Client: The target is a guanylate cyclase domain-containing protein from Nitrososphaerota: MKQFVVIPRFEEKSTEVVYFEPRVVLIVKGESITWINRDSRVHNLTSGDANSSLPSPFFQTGSMLPGESTTVKIDSNQQSIPYYCSMHPSERGVIGIFPTKEDQMSETEKSKILDDVNLSTLDNPNQKILTRLQRQLDPAIIEYLSDPHASLIQNKVMTIVFWDISNFSRLTEMLKDHPELIAVFLNEYLGIAVPIIHEYGGIVDKFIGDGILAYFGFKERDYDGSIGATNATLAALKLKKSFQTFKQNWLGIWKTVTNFDIKIDVKCGINTGSVLVGLMGSEERDQFTVIGTHVNLASRLEGVVEADQIVISQYTKVKVAEKFNLETVRISDKIKAFEDILEYYIVLGSKN

The starting minibinder is: MDYKKLVEEKEEKYNDKKKEDGKFLDKELNKEEQKDLLKYLINEVYEIGYDNPEKSEELDILNEMIEGLYEENPEIFEEYVKERS

This is the structural model for those sequences.
Amino acid sequence: MKQFVVIPRFEEKSTEVVYFEPRVVLIVKGESITWINRDSRVHNLTSGDANSSLPSPFFQTGSMLPGESTTVKIDSNQQSIPYYCSMHPSERGVIGIFPTKEDQMSETEKSKILDDVNLSTLDNPNQKILTRLQRQLDPAIIEYLSDPHASLIQNKVMTIVFWDISNFSRLTEMLKDHPELIAVFLNEYLGIAVPIIHEYGGIVDKFIGDGILAYFGFKERDYDGSIGATNATLAALKLKKSFQTFKQNWLGIWKTVTNFDIKIDVKCGINTGSVLVGLMGSEERDQFTVIGTHVNLASRLEGVVEADQIVISQYTKVKVAEKFNLETVRISDKIKAFEDILEYYIVLGSKN
Amino acid sequence: MDYKKLVEEKEEKYNDKKKEDGKFLDKELNKEEQKDLLKYLINEVYEIGYDNPEKSEELDILNEMIEGLYEENPEIFEEYVKERS
Repeated sequence: MKQFVVIPRFEEKSTEVVYFEPRVVLIVKGESITWINRDSRVHNLTSGDANSSLPSPFFQTGSMLPGESTTVKIDSNQQSIPYYCSMHPSERGVIGIFPTKEDQMSETEKSKILDDVNLSTLDNPNQKILTRLQRQLDPAIIEYLSDPHASLIQNKVMTIVFWDISNFSRLTEMLKDHPELIAVFLNEYLGIAVPIIHEYGGIVDKFIGDGILAYFGFKERDYDGSIGATNATLAALKLKKSFQTFKQNWLGIWKTVTNFDIKIDVKCGINTGSVLVGLMGSEERDQFTVIGTHVNLASRLEGVVEADQIVISQYTKVKVAEKFNLETVRISDKIKAFEDILEYYIVLGSKN
Repeated sequence: MDYKKLVEEKEEKYNDKKKEDGKFLDKELNKEEQKDLLKYLINEVYEIGYDNPEKSEELDILNEMIEGLYEENPEIFEEYVKERS
């Protein structure tokens, strides 16, 4: 079985200790590890203690350009091998080594290695939890709520977008033995998608598995929804284009793990209409979120979108039709989910 | 008040496709009852979420009821938020 460790995209100027994914990779003595550089910088991984800058003799990957992979056989009697990037010593990981396959299958031996590794590293678990909680709100909403006069709930015409990745469930099944590859893929996807959404003035409501719920037109004086609808459609086109380049790198990685051809694409459903936006939730937990029938319509449109398609409702179409080339799709009476909707539109691209 | 039954009754009318006939609800609710119904409805939307396509019609019913409450008495939404802040 191949073991994989990913070098994710790190912030270039951070001095905080950060970890490869997974932080601790567990192997049997004599097995190989494949490192995959998904960062935009060059990395060179070496065994040793990052604090002393003293390499140890157990392994080194050599320089890894963005997108490169390096496989190293680890044949050591050590129970664990700490390692770091010699070019960026704050980037760290640990190799945990079982002497035999029988030991690897023992949950007690796994816990023992993980406990030993955790005792050798100094983390502030409360700070990590606080950092994760702060990431639950879009920064634009944090800024909006800093105004003591901000409305905490309102009815507003906005454009709602649900993005999803086609065939993602099949991808996760095919990669079930390598959950770290799935996790890094999603993080990299979100690292592309969220900045595009923000570039066009959108706000991320939440992530739903591999999906993104976002809305456009919140901060604008967008009385008829035209600005939000236009910007949402532009964001969808840019993300579709960006995903094509992004996925090619990952298709190459996945082919080294499995012998199959997975067809994935980003897809989305877009709808414009009056929604309620604000502080809402269960008795125990609030969210700053959108609700309403127009939100559900966008979700239903996303549910019928074929791979690589951007679909808009008739309500969005009337706002943007002069700016985009559209293909009309008429809905059969037999499609029960759309009994009140007669058609939707595929966005083919911008008009010149 | 059995708010689940009210939702189920509205769902039955929705499935019979009598949308243009409907009062918001068959039963007249006072303001406090409307606020309690609003809390129940929002909680149900939160619990269902958008990753359950088999419950999409139920979400439509819940959202239509929430929107109807907003049309009838928008001030209960301000009170809802005030009680939570």

Consultant: Every structure and every effect on binding here is a computational prediction, not a measurement.

Client: Round one mutates the binder with Asn43His, Glu57Asp, Glu78Ala and Arg84Trp. Asn43 touches target Ser282, while Glu57 and Glu78 graze target Lys336 and Ile153. Arg84 hydrogen-bonds to the target's Ser282 backbone and salt-bridges Asp286. How would you describe the impact on binding?

Consultant: Negative, most likely. Asp57 gains a salt bridge to target Arg300, but His43 and Ala78 make no lasting contact, and Trp84 merely leans on target Ser282 and Glu283. Losing arginine's polar bonds may be the cost, though the mutations aren't separated.

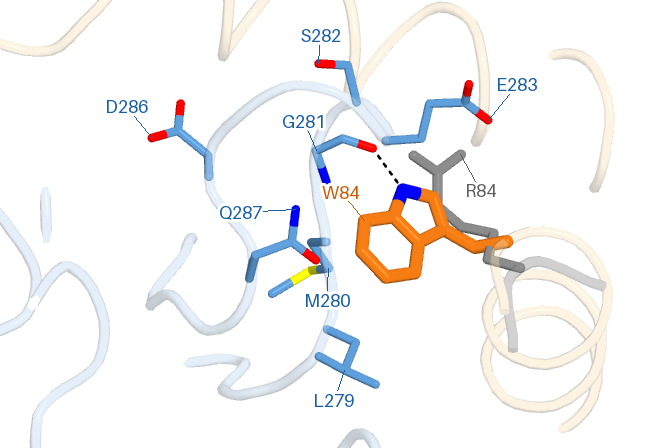
Arg84Trp, with the old side chain gray, the new one orange and target residues, including Ser282, Glu283 and Asp286, blue. Here and below, any dashes link polar atoms that lie close in one sampled model; the description keeps to bonds found in a majority of the models.

Client: Round two is Glu57Arg, in helix 4, where glutamate brushes target Lys336. Is this variant going to bind worse?

Consultant: No, about equally, by prediction. Arg57 finds no steady partner, so charge here seems to matter little. The starting design remains the baseline.

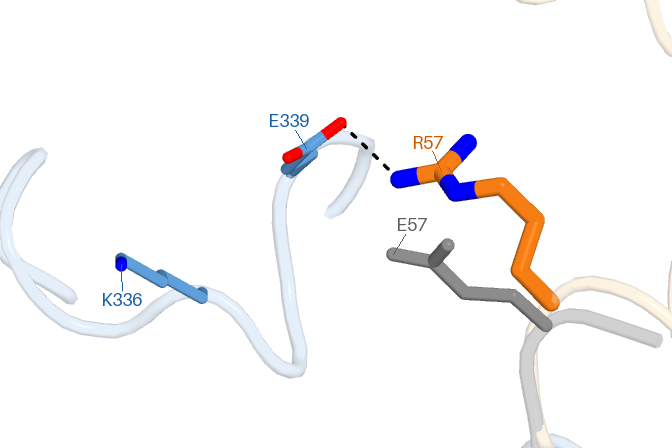
Glu57Arg with target Lys336 and Glu339.

Client: Round three pairs Asp51Glu, at a loop residue touching target Ile208, with Arg84Pro, at the partner of target Ser282 and Asp286. What's that likely to do to binding?

Consultant: Likely diminish it. Glu51 still touches Ile208, but Pro84 loses hold of the target. Proline cannot replace arginine's bonds and may also disturb helix 5.

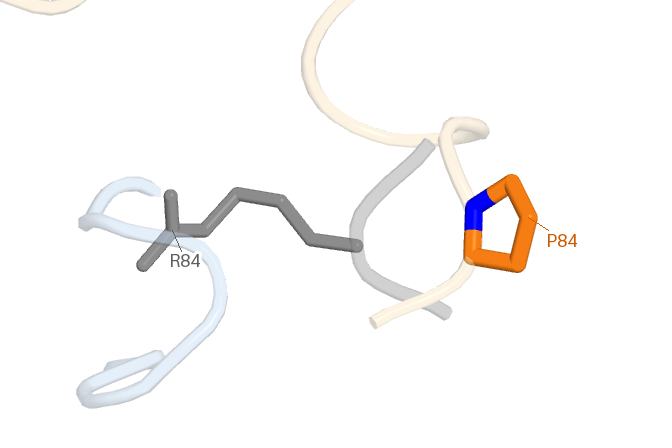
Arg84Pro, with the old binder laid onto the new pose and no target residue close enough to draw.

Client: Round four combines Lys17Tyr, Tyr50Ile, Tyr70His and Val81Phe. Lys17 has no steady contact. Tyr50 lies against target Phe162 and Val295, Tyr70 against Asn155 and Leu276, and Val81 against Leu152 and Ile153. Does binding survive intact?

Consultant: No, it is predicted to weaken sharply. Ile50 only grazes the target, His70 keeps just Leu276, and Phe81 shifts toward target Leu279 and Met280. Losing the tyrosines' broad surfaces is a plausible cause.

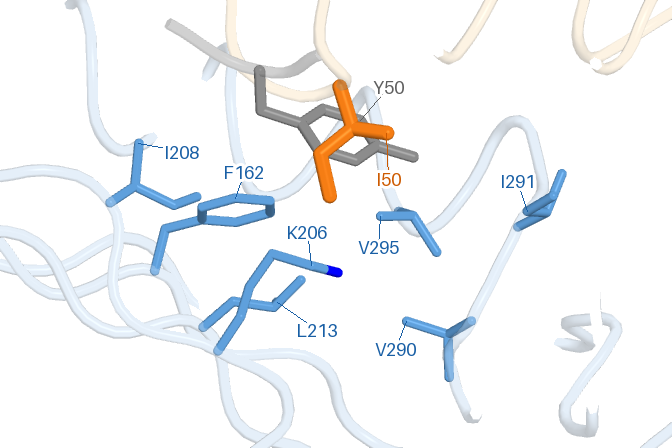
Tyr50Ile with target residues including Phe162, Lys206, Leu213 and Val295.

Client: Round five revisits positions 17, 50 and 70 with Lys17His, Tyr50Leu and Tyr70Asn, and adds Phe77Tyr, where phenylalanine touches target Ile153 and Leu276. Claim: this binds better than the baseline. Agree or disagree?

Consultant: Disagree; predicted binding is far worse. Tyr77 keeps those contacts, but Leu50 sits loosely, and Asn70 hydrogen-bonds to target Asn155 while losing Leu276. Suspicion again falls on the missing tyrosines, without singling out either.

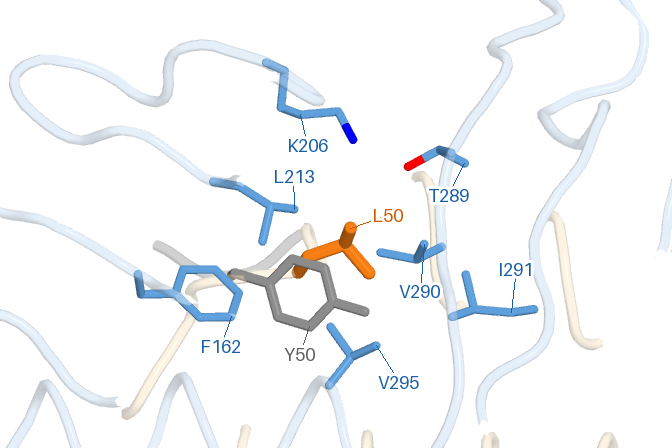
Tyr50Leu with target residues including Phe162, Ile291 and Val295.

Client: Round six is Asn63Asp, in helix 4. Asn63 rests on target Gly292 and Thr293 and hydrogen-bonds to the Gly292 backbone. What impact would you expect?

Consultant: Positive, most likely, so Asp63 enters the baseline. It keeps touching both residues but gives up the hydrogen bond, while binder Tyr50 gains one to Gly292 and touches target Ile291 and Asn296. Aspartate lacks asparagine's donor group, which may leave that backbone free for the tyrosine.

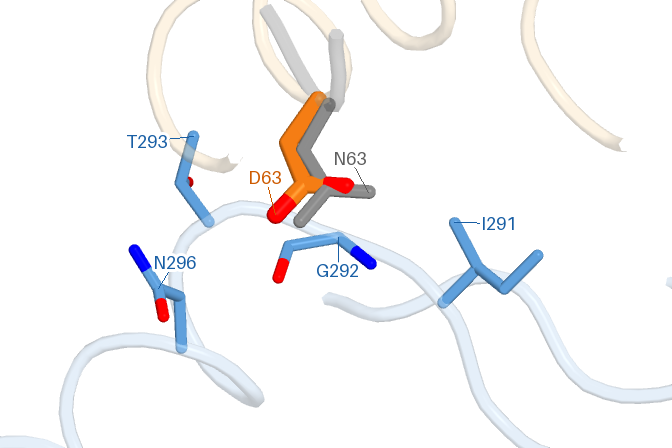
Asn63Asp with target Ile291, Gly292, Thr293 and Asn296.

Client: Round seven is Val81Ala, in helix 5, where valine touches target Leu152, Ile153 and Leu279. Will it bind worse?

Consultant: No, about equally in the prediction, and Val81 stays. Alanine loses Leu279 but reaches Leu152 and Ile153, so the extra bulk appears dispensable.

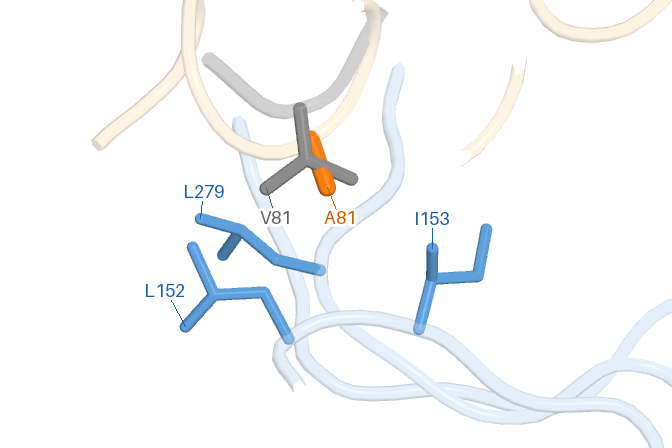
Val81Ala with target Leu152, Ile153 and Leu279.

Client: Round eight is Asp63Thr, at the residue resting on target Gly292 and Thr293. What's it likely to do?

Consultant: Likely nothing, so Asp63 stays. Threonine keeps those contacts and hydrogen-bonds to target Asn296. The negative charge therefore seems unnecessary.

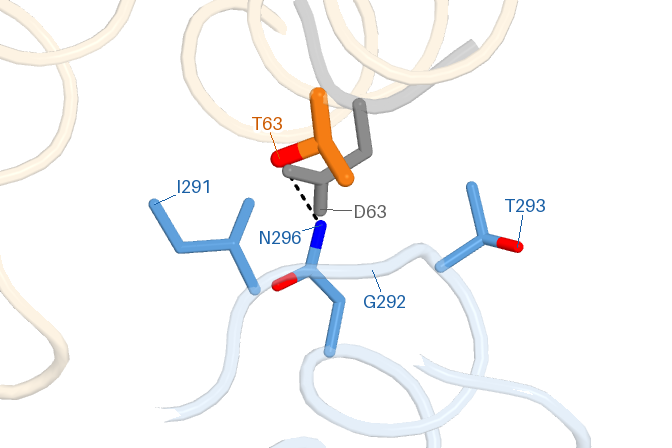
Asp63Thr with target Gly292, Thr293 and Asn296.

Client: Round nine brings Tyr46Trp and Asp51Phe. Tyr46, in helix 3, touches target Gly281, Ser282 and Gln287, and Asp51 touches Ile208. Does binding survive intact?

Consultant: Yes, intact by prediction, but no better, so neither is kept. Trp46 adds target Arg285, and Phe51 spreads across a largely hydrophobic target patch including Phe162, Ile208 and Leu213. More contact need not mean a better design.

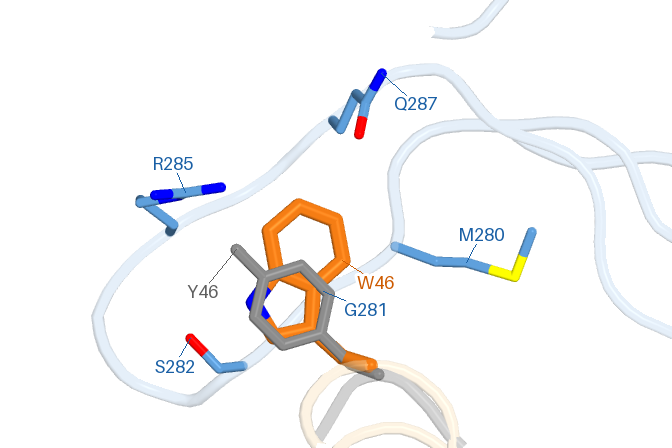
Tyr46Trp with target Gly281, Ser282, Arg285 and Gln287.

Client: Round ten is Glu67Pro with Arg84His. Glu67 hydrogen-bonds to the side chain and backbone of target Thr293, and Arg84 holds Ser282 and Asp286. Claim: this beats the baseline. Agree or disagree?

Consultant: Disagree; it is predicted to bind far worse, and the model cannot place it reliably. Proline could kink helix 4 and cannot make glutamate's bonds, while histidine is shorter than arginine and mostly uncharged. Either could be responsible.

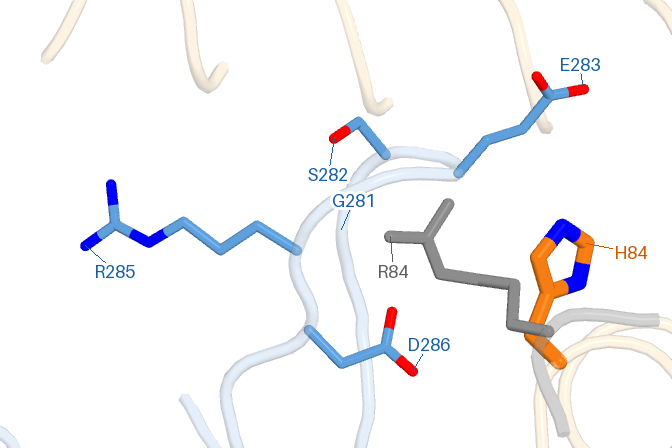
Arg84His with target residues including Ser282 and Asp286.

Client: Round eleven combines Lys10Val, Tyr46Ala, Asp51Pro and Glu57Lys. Lys10 has no steady contact. Tyr46 touches target Gly281, Ser282 and Gln287, Asp51 touches Ile208, and Glu57 touches Lys336. How would you describe the impact?

Consultant: Positive, most likely, and all four join the baseline. Ala46 retains Gly281 and Ser282, Pro51 touches both Ile208 and target Phe162, and Val10 and Lys57 have no steady partners. Proline may stiffen the loop beside hydrophobic surface, but no single mutation can be credited.

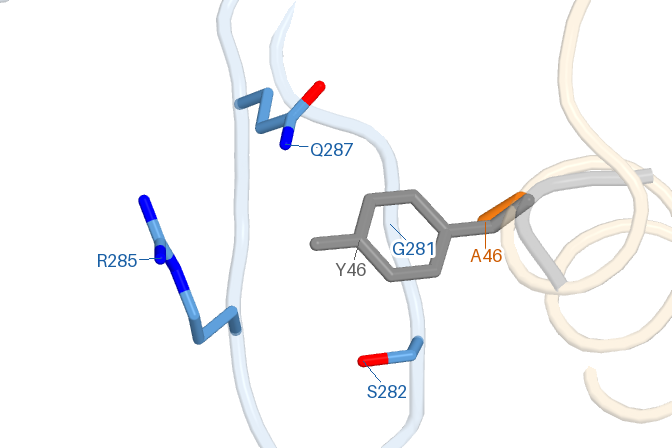
Tyr46Ala with target Gly281, Ser282, Arg285 and Gln287.

Client: Round twelve is Tyr50Phe. The tyrosine touches target Phe162, Val295 and Asn296 and hydrogen-bonds to the Gly292 backbone. Is this going to bind worse?

Consultant: Yes, far worse, the prediction says. Phe50 still meets Phe162 and Val295 and adds target Leu213, but loses Asn296 and the hydrogen bond. Only the hydroxyl is removed, so it probably anchors this loop. Isoleucine and leucine lack it too.

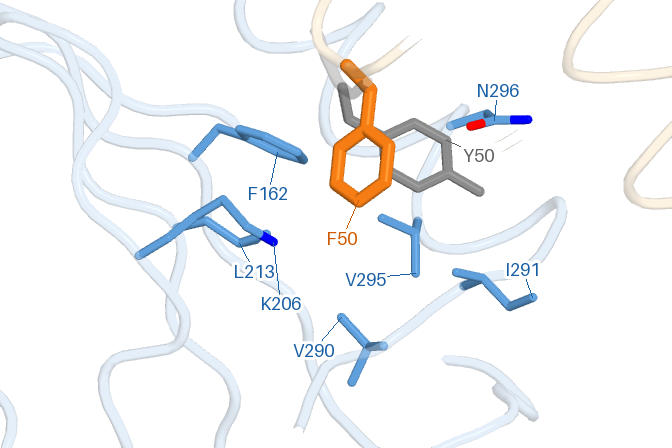
Tyr50Phe with target residues including Phe162, Leu213, Val295 and Asn296.

Client: Round thirteen is Leu59Glu with Asp60Ser. Leu59 lies against target Asn296, while Asp60 hydrogen-bonds to it and salt-bridges Arg300. What's the likely effect?

Consultant: It likely diminishes binding greatly. Glu59 has no lasting contact, and Ser60 just brushes Asn296. Helix 4 loses both nonpolar packing and a charge pair against this target helix, and either loss could matter.

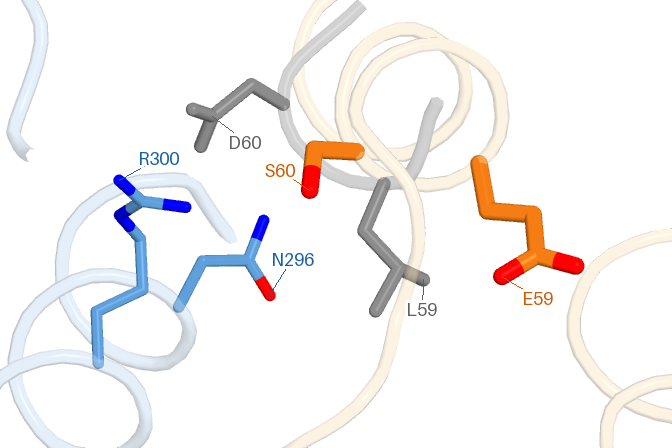
Leu59Glu and Asp60Ser with target Asn296 and Arg300.

Client: Round fourteen is Glu28Lys, at a residue without steady contact, and Asp63Asn, beside target Gly292 and Thr293. Does binding survive intact?

Consultant: No, it weakens in the prediction. Asn63 reclaims the Gly292 hydrogen bond and binder Tyr50 loses its own. That fits competition between them, although Lys28, still without a partner, could contribute.

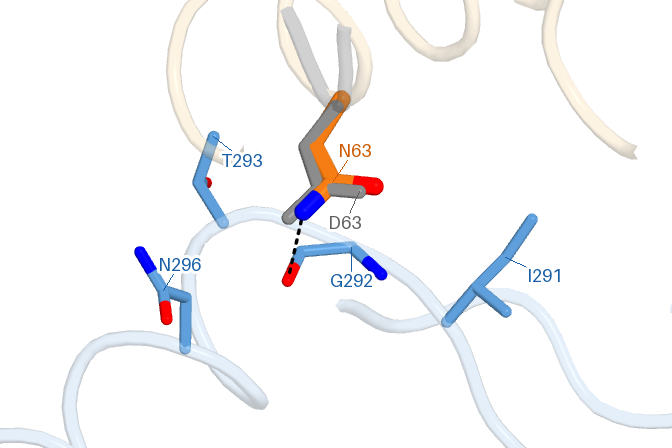
Asp63Asn with target Gly292, Thr293 and Asn296.

Client: Round fifteen tries Val81Ala on the present baseline, where valine touches target Leu152 and Ile153. Claim: it binds better. Agree or disagree?

Consultant: Disagree; it's predicted to be about equal, and isn't kept. Alanine preserves both contacts, so a methyl group seems enough.

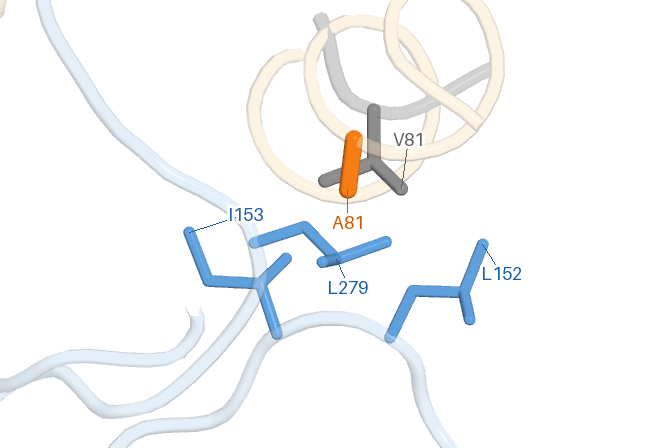
Val81Ala with target Leu152, Ile153 and Leu279.

Client: Round sixteen pairs Val81Ala, against the same target residues, with Asp21Ile in helix 2, where aspartate has no steady contact. What's the impact?

Consultant: Positive, most likely, and both enter the baseline. Ala81 keeps its contacts and Ile21 makes no lasting ones. Since Val81Ala alone is neutral, the gain points to Ile21 or the combination, but the contacts don't explain it.

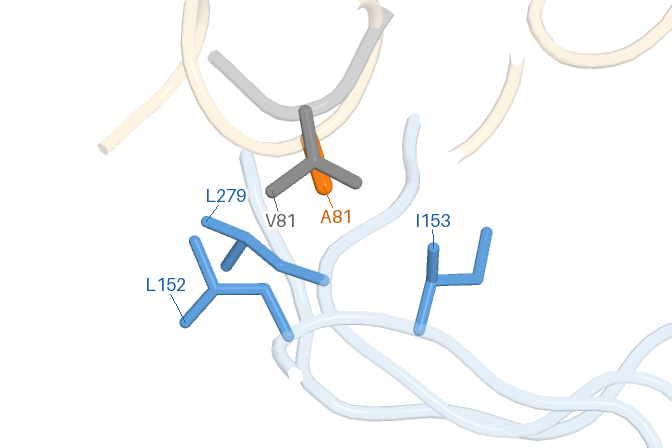
Val81Ala, from the paired variant, with target Leu152, Ile153 and Leu279.

Client: Round seventeen is Val45Ile with Ser56Glu. Val45 touches target Ile291. Ser56 hydrogen-bonds to target Asn296 and Arg300 through its backbone, and to Arg300 through its hydroxyl. Will this bind worse?

Consultant: Yes, predicted binding is worse. Ile45 keeps Ile291, and Glu56 gains a salt bridge to Arg300 but loses the backbone bond to it. The larger side chains may fit less comfortably, though neither is tested alone.

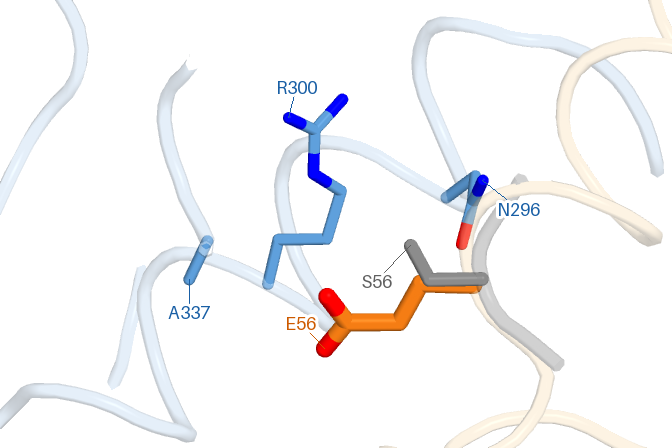
Ser56Glu with target Asn296, Arg300 and Ala337.

Client: Which design is best overall?

Consultant: The one from round sixteen, carrying Lys10Val, Asp21Ile, Tyr46Ala, Asp51Pro, Glu57Lys, Asn63Asp and Val81Ala. It is predicted to bind far better than the start, with a confidently modelled interface: MDYKKLVEEVEEKYNDKKKEIGKFLDKELNKEEQKDLLKYLINEVAEIGYPNPEKSKELDILDEMIEGLYEENPEIFEEYAKERS

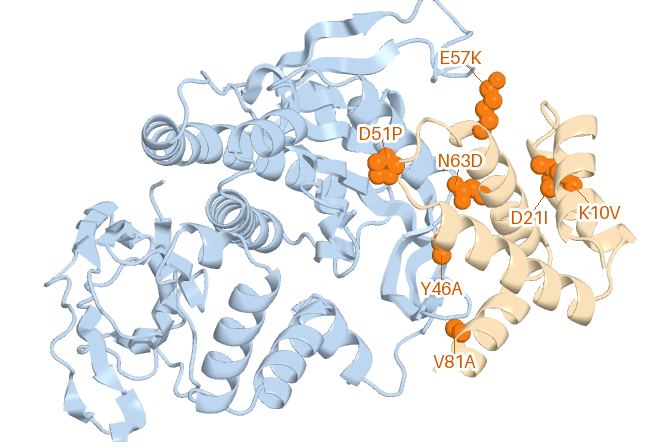
The final complex, with the target pale blue, the binder pale orange and side chains that differ from the start as orange spheres.

Client: So what does this target want from a binder?

Consultant: The predictions most clearly favor tyrosine at binder position 50, with its ring against target Phe162 and Val295 and its hydroxyl available to Gly292. At 63 they favor aspartate or threonine over asparagine.

From combined mutations, they also favor keeping binder Leu59 and Asp60 against target Asn296 and Arg300, Glu67 bonded to target Thr293, Tyr70 on target Asn155 and Leu276, and Arg84 paired with target Asp286. Binder Ile42 and Tyr80 cover target Met280, and binder Phe77 covers target Ile153, though their importance is not isolated.

Binder positions 46, 51, 57 and 81 look tolerant: alanine suffices at 46 and 81, proline suits 51, and either charge works at 57. The predictions argue against removing the Tyr50 hydroxyl, placing proline at 67 or 84, enlarging 45 and 56 together, or trading established polar bonds for bulk.